Redesigning a minibinder against a bacterial AraC-type arabinose-binding/dimerisation domain-containing protein

Target sequence: MIRCIHLTTGADGESHFTEGQIDLPAGERGDSISSVAGARSISFRETSGGGSFDWHDAPEHQLVLTLSGTLEFETRSGARFQLNPGDVLWAEDTAGGGHRWRLLGTDPWRRAYVILSPDARVPFVPTQGNTHAN

Starting minibinder: SLEEEYLRELQRKLEKLGRELERDVEEVPREQARIYRETFREVQRLVREGKLQEAAEVVSREYAKQFRAGGKSKAGKRLKEIAKEVMLRVQQ

The predicted pose of the binder on its target:
């Protein structure tokens, strides 16, 4: 399983997020492969301990692949989520009130940013974590 | 160096965006126009000094204030474009 958080701007102009995962249909011999999403570029970054970034929007429709470190993200409502090594952030809150983040602990945040093509289809499956719909 | 070329490219983009911002602020209140101009000048200073994260935070903070105040002016949109250009070169 590859955990994924989908971060969007809602109709209220504020960032919201949805817990989920990358859709990995079962393949042969324990191999699972997602559908392909088009990308324009990839870059890698490292932020050492104590790093943070105040309120901002995602600059592009992108994936953020966390290779090390633990990040806490916050939206304007006060809702928070953490990204751990191996987690994916699918960020498209490209307008609105935005989000902010801070690096927790002493491990540096090492990550890749994948800027998606305009027609990309991210293979995301939201977590159905409600007891009513069951 | 590649770092120097990178900063020069950002500075050129900011010069263009700054000229557009000067036109865009003509339609907003005088005090707001002053704030946008001061914000942009501070961004340019920080970029010239290589302080790209600080520049991104300065402009993002001001854009966020205007967005939350309900401003949807051309000047506010321009400030967001400035933030995007700086932020693509820093952290996301």
């Amino acid at each position: 399983m590859i955990r994924c958080i989908h971060l969007t701007t809602g109709a209220d102009g504020e960032s919201h997020f949805t817990e989920g995962q990358i859709d990995l249909p079962a393949g042969e011999r324990g191999d699972s492969i997602s559908s392909v999403a088009g990308a324009r570029s990839i870059s890698f970054r490292e932020t050492s301990g104590g790093g943070s970034f105040d309120w901002h929007d995602a600059p592009e429709h992108q994936l953020v692949l966390t290779l090390s470190g633990t990040l806490e993200f916050e939206t304007r409502s006060g809702a928070r989520f953490q990204l751990n090594p191996g987690d994916v952030l699918w960020a498209e809150d490209t307008a609105g009130g935005g989000h902010r983040w801070r690096l927790l602990g002493t491990d540096p945040w090492r990550r890749a940013y994948v800027i998606l093509s305009p027609d990309a289809r991210v293979p995301f499956v939201p977590t159905q974590g409600n007891t009513h719909a069951n | 160096s590649l770092e120097e070329e990178y900063l020069r490219e950002l500075q050129r983009k900011l010069e263009k965006l700054g000229r557009e911002l000067e036109r865009d602020v003509e339609e907003v209140p005088r005090e707001q126009a002053r704030i946008y101009r001061e914000t942009f000048r501070e961004v340019q200073r920080l970029v010239r000094e290589g302080k790209l994260q600080e520049a991104a935070e300065v402009v993002s903070r001001e854009y966020a204030k205007q967005f939350r105040a309900g401003g949807k002016s051309k000047a506010g949109k321009r400030l967001k474009e400035i933030a995007k250009e700086v932020m693509l070169r820093v952290q996301q």

Every structure and binding outcome here comes from prediction, and nothing was measured.

The first variant was M87I, in the binder's fourth helix, where Met87 lay against the target's Phe53, His56 and Pro59. Predicted binding was enhanced, and this became the baseline. Ile87 touched the same residues, while binder Gln53 and Glu57 gained contact with target Phe53 and Asp54, respectively. Isoleucine is branched and less flexible than methionine, so it may have filled this patch of rings with less loss of freedom.

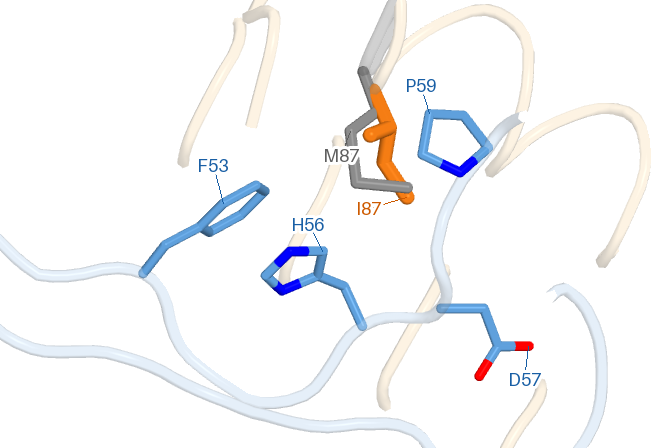
M87I beside target Phe53, His56 and Pro59, with the old side chain gray, the new one orange and target residues blue. These views use one predicted model apiece and draw its polar contacts as dashes; a bond that most other predictions lack is treated as absent in the text.

Next came S60L+I87V. Ser60, in the third helix, rested on target His56, and Ile87 spanned target Phe53, His56 and Pro59. The binder ended up binding worse in the prediction, so both changes were dropped. Leu60 reached target Phe53 as well as His56, but Val87 lost His56, and binder Glu57 lost its hydrogen bond to the target's Asp54 backbone. Valine may have been too short, though crowding by the leucine could also have contributed.

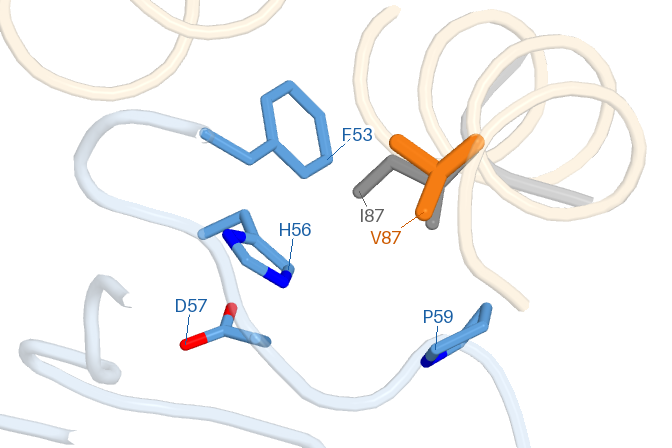
I87V with target Phe53, His56 and Pro59.

K51R+A64Q changed a loop lysine with no lasting target contact and a third-helix alanine that only grazed target Arg76. It yielded a binder predicted to grip more firmly than the baseline, and both changes were kept. Arg51 stayed off the target, whereas Gln64 hydrogen-bonded to target Arg76 and the Gly96 backbone and lay against Gly97. Binder Gln91 also engaged target Pro59 and Gln62 as binder Gln92 let go. Gln64 was the likelier contributor, since an amide suits the exposed backbone of a glycine-rich loop, but it was not tested alone.

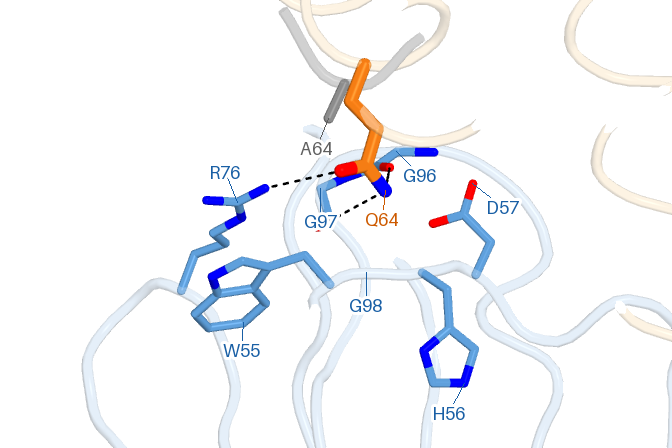
A64Q with target Arg76, Gly96 and Gly97.

L79M altered a fourth-helix leucine that had no regular contact with the target. Owing to this change, the modelled complex weakened, and Leu79 stayed. Met79 made no contact either, yet binder Gln53 and Glu57 lost their hydrogen bonds to the backbone of target Ser52 and Asp54. Direct contacts at position 79 cannot explain this, though a shift in helix packing might.

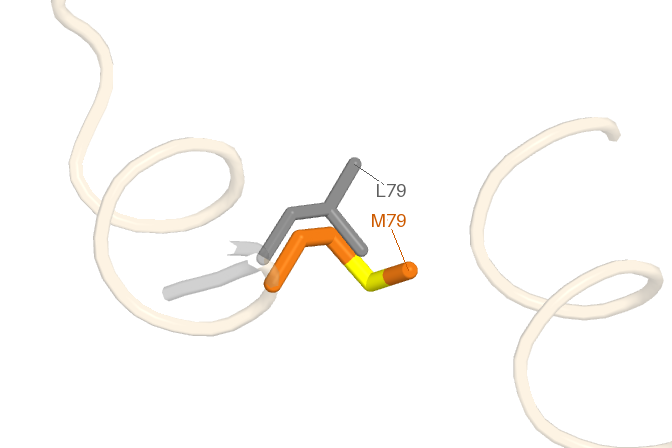
L79M, with no target residue near enough to draw.

In E57W+R89E, the third helix's Glu57 had touched target Phe53 and Asp54 and hydrogen-bonded to the Asp54 backbone, while Arg89, in the fourth helix, had just brushed target Arg45. The pair appeared to compromise predicted binding severely and was discarded. Trp57 kept only its contact with Asp54, Glu89 did not engage the target, and binder Gln53 and Tyr63 lost their hydrogen bonds to the target backbone. A bulky indole probably could not reproduce the glutamate's fit, although Glu89 may have shared the blame.

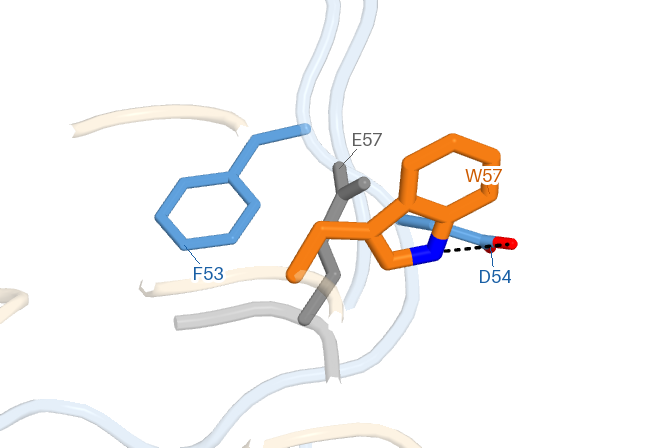
E57W with target Phe53 and Asp54.

A56P+Y63K replaced two third-helix residues: Ala56, which sat against target Phe53, and Tyr63, which hydrogen-bonded to the backbone of target Gly96. The changes seemed to hurt predicted binding badly, and neither was kept. The binder could no longer be placed reliably, so there were no new contacts to read. Proline tends to disrupt a helix, and lysine lacks tyrosine's ring and hydroxyl, so either could have been responsible.

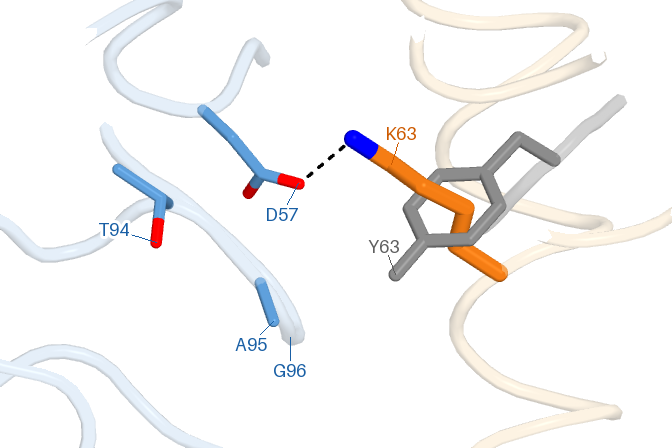
Y63K with target Asp57, Thr94, Ala95 and Gly96.

E57W+Q64R removed Glu57 from target Phe53 and Asp54, and Gln64 from target Arg76, Gly96 and Gly97. Predicted binding was greatly diminished, and the baseline stood. Again no trustworthy arrangement of the complex emerged. Tryptophan at 57 had now featured in two large losses, and an arginine at 64 might also have been repelled by target Arg76.

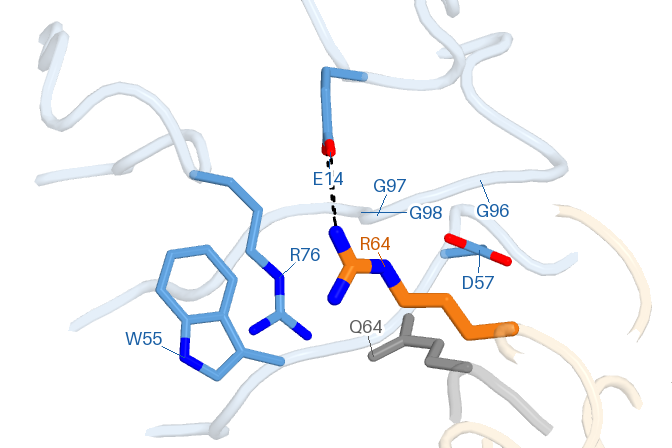
Q64R with target Asp57, Arg76, Gly96 and Gly97.

The next variant was Y63N+V90Y. Tyr63 had its hydrogen bond to target Gly96, and Val90, near the end of the fourth helix, bonded to target Arg45 through its own backbone. This binder was predicted to bind worse and was set aside. Tyr90 preserved the backbone bond and added contact with target Phe53, but Asn63 fell out of contact. Binder Gln53 also lost target Phe53, and binder Gln91 lost target Pro59 and Gln62. Asparagine was probably too short to stand in for Tyr63, and the new ring at 90 may have displaced the glutamines.

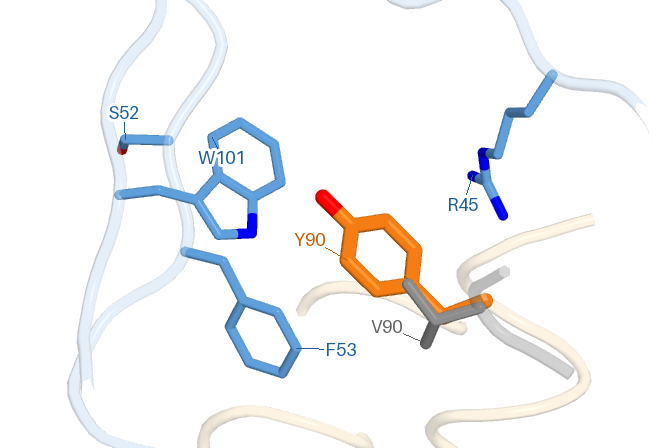
V90Y with target Arg45, Ser52, Phe53 and Trp101.

E57N+Q91H changed Glu57, on target Phe53 and Asp54, along with the fourth helix's Gln91, which lay against target Pro59 and Tyr113 and hydrogen-bonded to Gln62. The resulting binder was expected to hold the target less firmly, so it was not adopted. Asn57 only skimmed target Phe53, and His91 traded the old contacts for target Trp101. Binder Gln53 and Tyr63 lost their hydrogen bonds too. Both sites seemed to need the reach and hydrogen-bonding geometry of the original side chain, though their effects could not be separated.

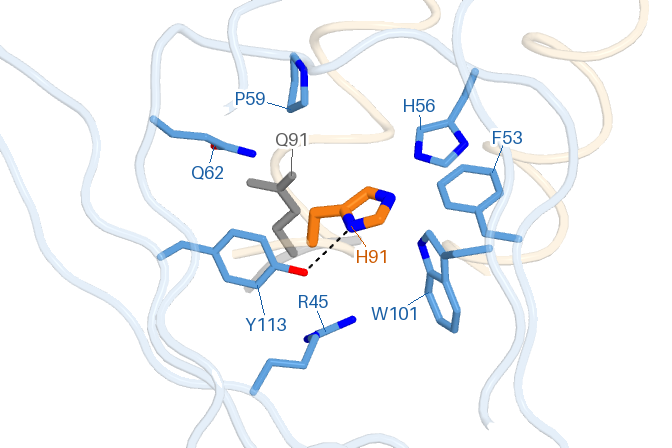
Q91H with target Pro59, Gln62, Trp101 and Tyr113.

A56Y+Q64L took Ala56 from beside target Phe53 and Gln64 from its hydrogen bonds with target Arg76 and Gly96. With these changes the modelled complex stayed about as strong as before, and the baseline was retained. Tyr56 met target His56 and hydrogen-bonded to the Asp57 backbone, Leu64 lay on target Gly96 and Gly97, and binder Lys80 formed a salt bridge with target Asp57. Against that, the hydrogen bonds from binder positions 53, 57 and 64 disappeared. The gains and losses plausibly cancelled.

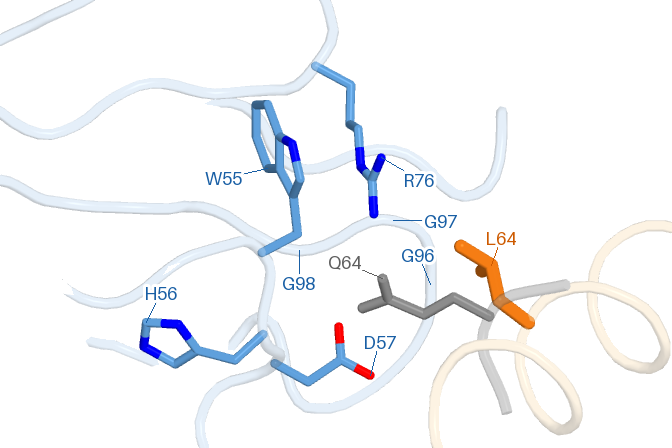
Q64L with target Arg76, Gly96 and Gly97.

K80L+R89F involved two fourth-helix residues. Lys80 hydrogen-bonded to the target's Thr94 backbone and touched Ala95, and Arg89 made only glancing contact with target Arg45. The pair appeared to boost predicted binding and became the baseline. Leu80 settled against target Asp57 and Ala95, while Phe89 had no persistent partner. Binder Lys84 gave up its salt bridge with target Glu60 and took over the bond to the Thr94 backbone. Leucine may thus have added nonpolar contact without sacrificing that bond. Removing a positive charge near target Arg45 might also have helped, and neither change was isolated.

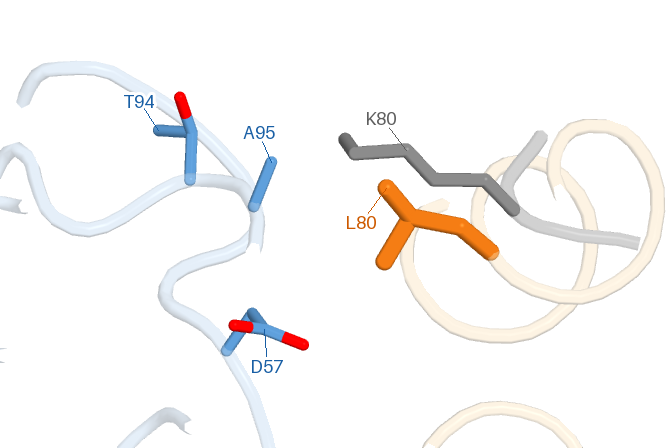
K80L with target Asp57, Thr94 and Ala95.

Y6R+V58A changed residues in the first and third helices, neither of which consistently touched the target. The changes seemed to do little to predicted binding and were not carried forward. Arg6 and Ala58 also stayed clear of the target, which probably explains the tolerance.

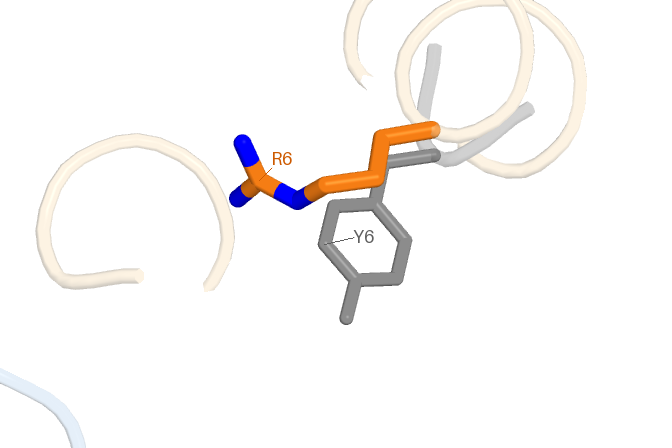
Y6R, with no target residue in drawing range.

Q32E added a negative charge in the second helix, where Gln32 lay away from the interface. Predicted binding was essentially preserved, and the baseline kept its glutamine. Glu32 found no partner on the target, so the charge was presumably too remote to matter.

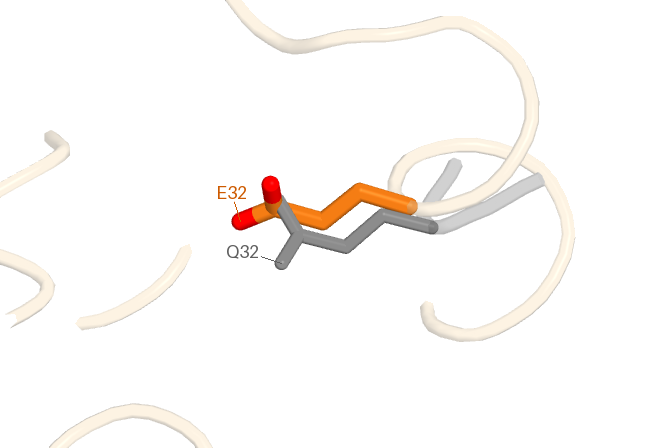
Q32E, with no target residue close enough to show.

Q32E+E81A combined that change with one at the fourth helix's Glu81, which likewise had no stable target contact. The binder was predicted to bind about as well as before, and neither change was retained. Neither new residue engaged the target. Although it sat next to binder Leu80, Glu81 apparently contributed little to the interface.

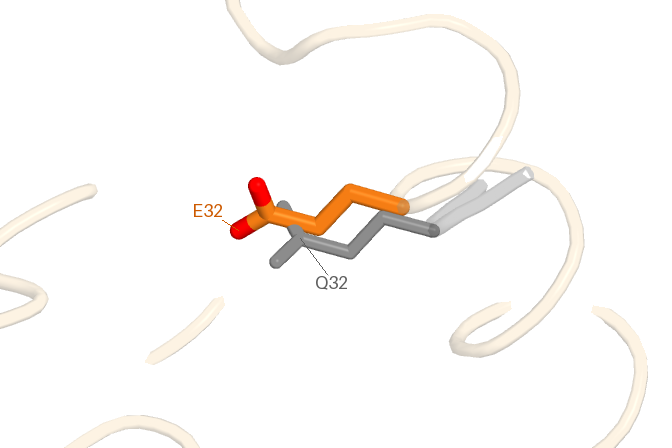
Q32E from the Q32E+E81A variant, with no target residue near enough to appear.

Y6R+G76H replaced Tyr6 and the fourth helix's Gly76, both out of regular contact with the target. It gave a binder with about the same modelled grip, so the baseline remained. Neither new side chain reached the target. Binder Gln64 picked up contacts with target Trp55 and Arg76, while binder Gln53 and Glu57 lost their bonds to the target backbone. Losing those bonds evidently did not always bring a predicted penalty, perhaps because gains elsewhere could offset it.

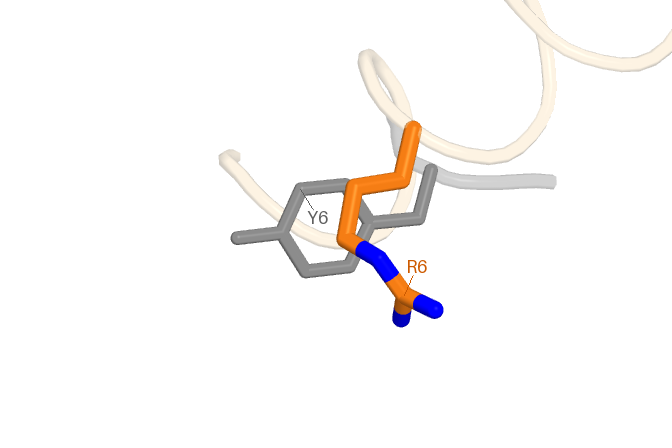
Y6R from the Y6R+G76H variant, with no target residue close enough to draw.

Y63P changed only Tyr63, the third-helix residue bonded to the backbone of target Gly96. The predicted complex weakened sharply, and the tyrosine stayed. Pro63 made no dependable contact, and binder Leu80 lost target Asp57 and Ala95, although binder Gln64 gained a bond to target Arg76. Proline probably distorted the helix as well as removing the hydroxyl, so this did not reveal the worth of the hydrogen bond alone.

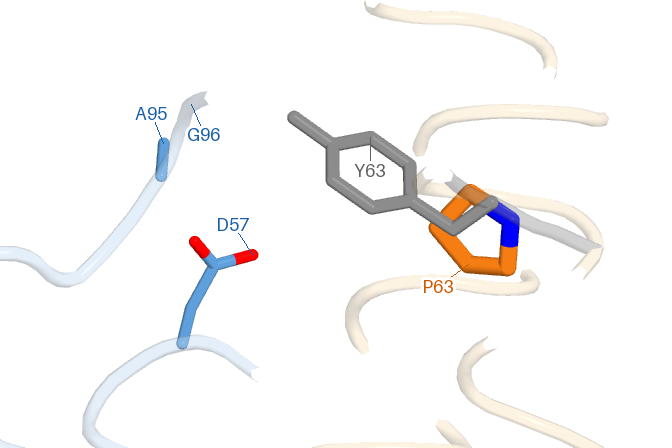
Y63P with target Asp57, Ala95 and Gly96.

E57K+R68N changed Glu57, on target Phe53 and Asp54, and the third helix's Arg68, which formed a salt bridge with target Glu14 and lay against target Arg76 despite their like charges. This appeared to compromise predicted binding heavily, and the pair was rejected. No convincing placement of the binder was found. Losing the salt bridge and the glutamate's backbone bond together may have loosened both ends of the helix's contact surface.

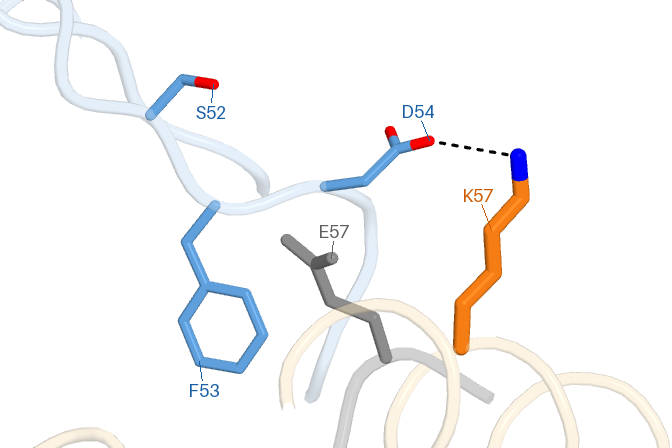
E57K with target Ser52, Phe53 and Asp54.

The best design overall carried M87I+K51R+A64Q+K80L+R89F. It had a confidently modelled interface and was predicted to bind far better than the starting design.

Final minibinder: SLEEEYLRELQRKLEKLGRELERDVEEVPREQARIYRETFREVQRLVREGRLQEAAEVVSREYQKQFRAGGKSKAGKRLLEIAKEVILFVQQ

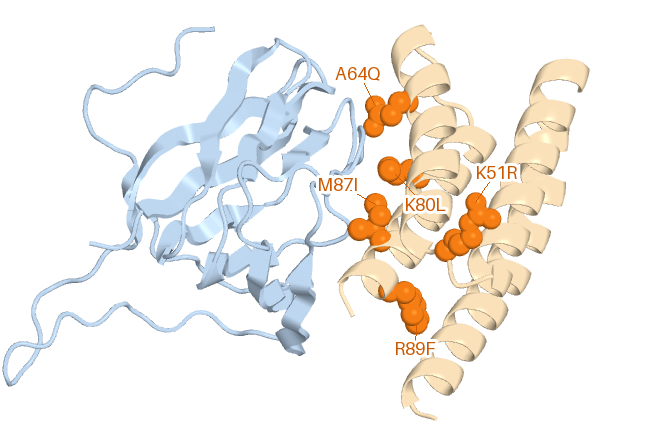
The final complex, with the target pale blue, the binder pale orange and side chains that differ from the start as orange spheres.

For this target, the predictions favor a binder whose third and fourth helices combine close nonpolar contact with hydrogen bonds to exposed loop backbone. Around target Phe53, His56 and Pro59, they favor isoleucine at binder position 87, supported by Ala56, Ser60 and Leu88. Binder Gln53 and Glu57 supply bonds to the backbone of target Ser52 and Asp54. Every variant that replaced Glu57 was predicted to bind worse, though each carried a second change.

Along the target loop from Thr94 to Gly97, the predictions favor binder Tyr63 and Gln64 for hydrogen bonding, Phe67 and Leu80 for nonpolar contact, and Lys84 for the Thr94 backbone. Leucine at 64 was tolerated alongside Tyr56. At the edges, they support keeping binder Arg68 opposite target Glu14, the backbone of binder Val90 at target Arg45, and binder Gln91 by target Pro59, Gln62 and Tyr113.

They argue against proline in the third helix, replacing Glu57 or Tyr63, and, less certainly, valine at 87 or arginine at 64. Changes at binder positions 6, 32, 58, 76 and 81 offered little, but the predicted cost of L79M suggests that a residue can matter without touching the target.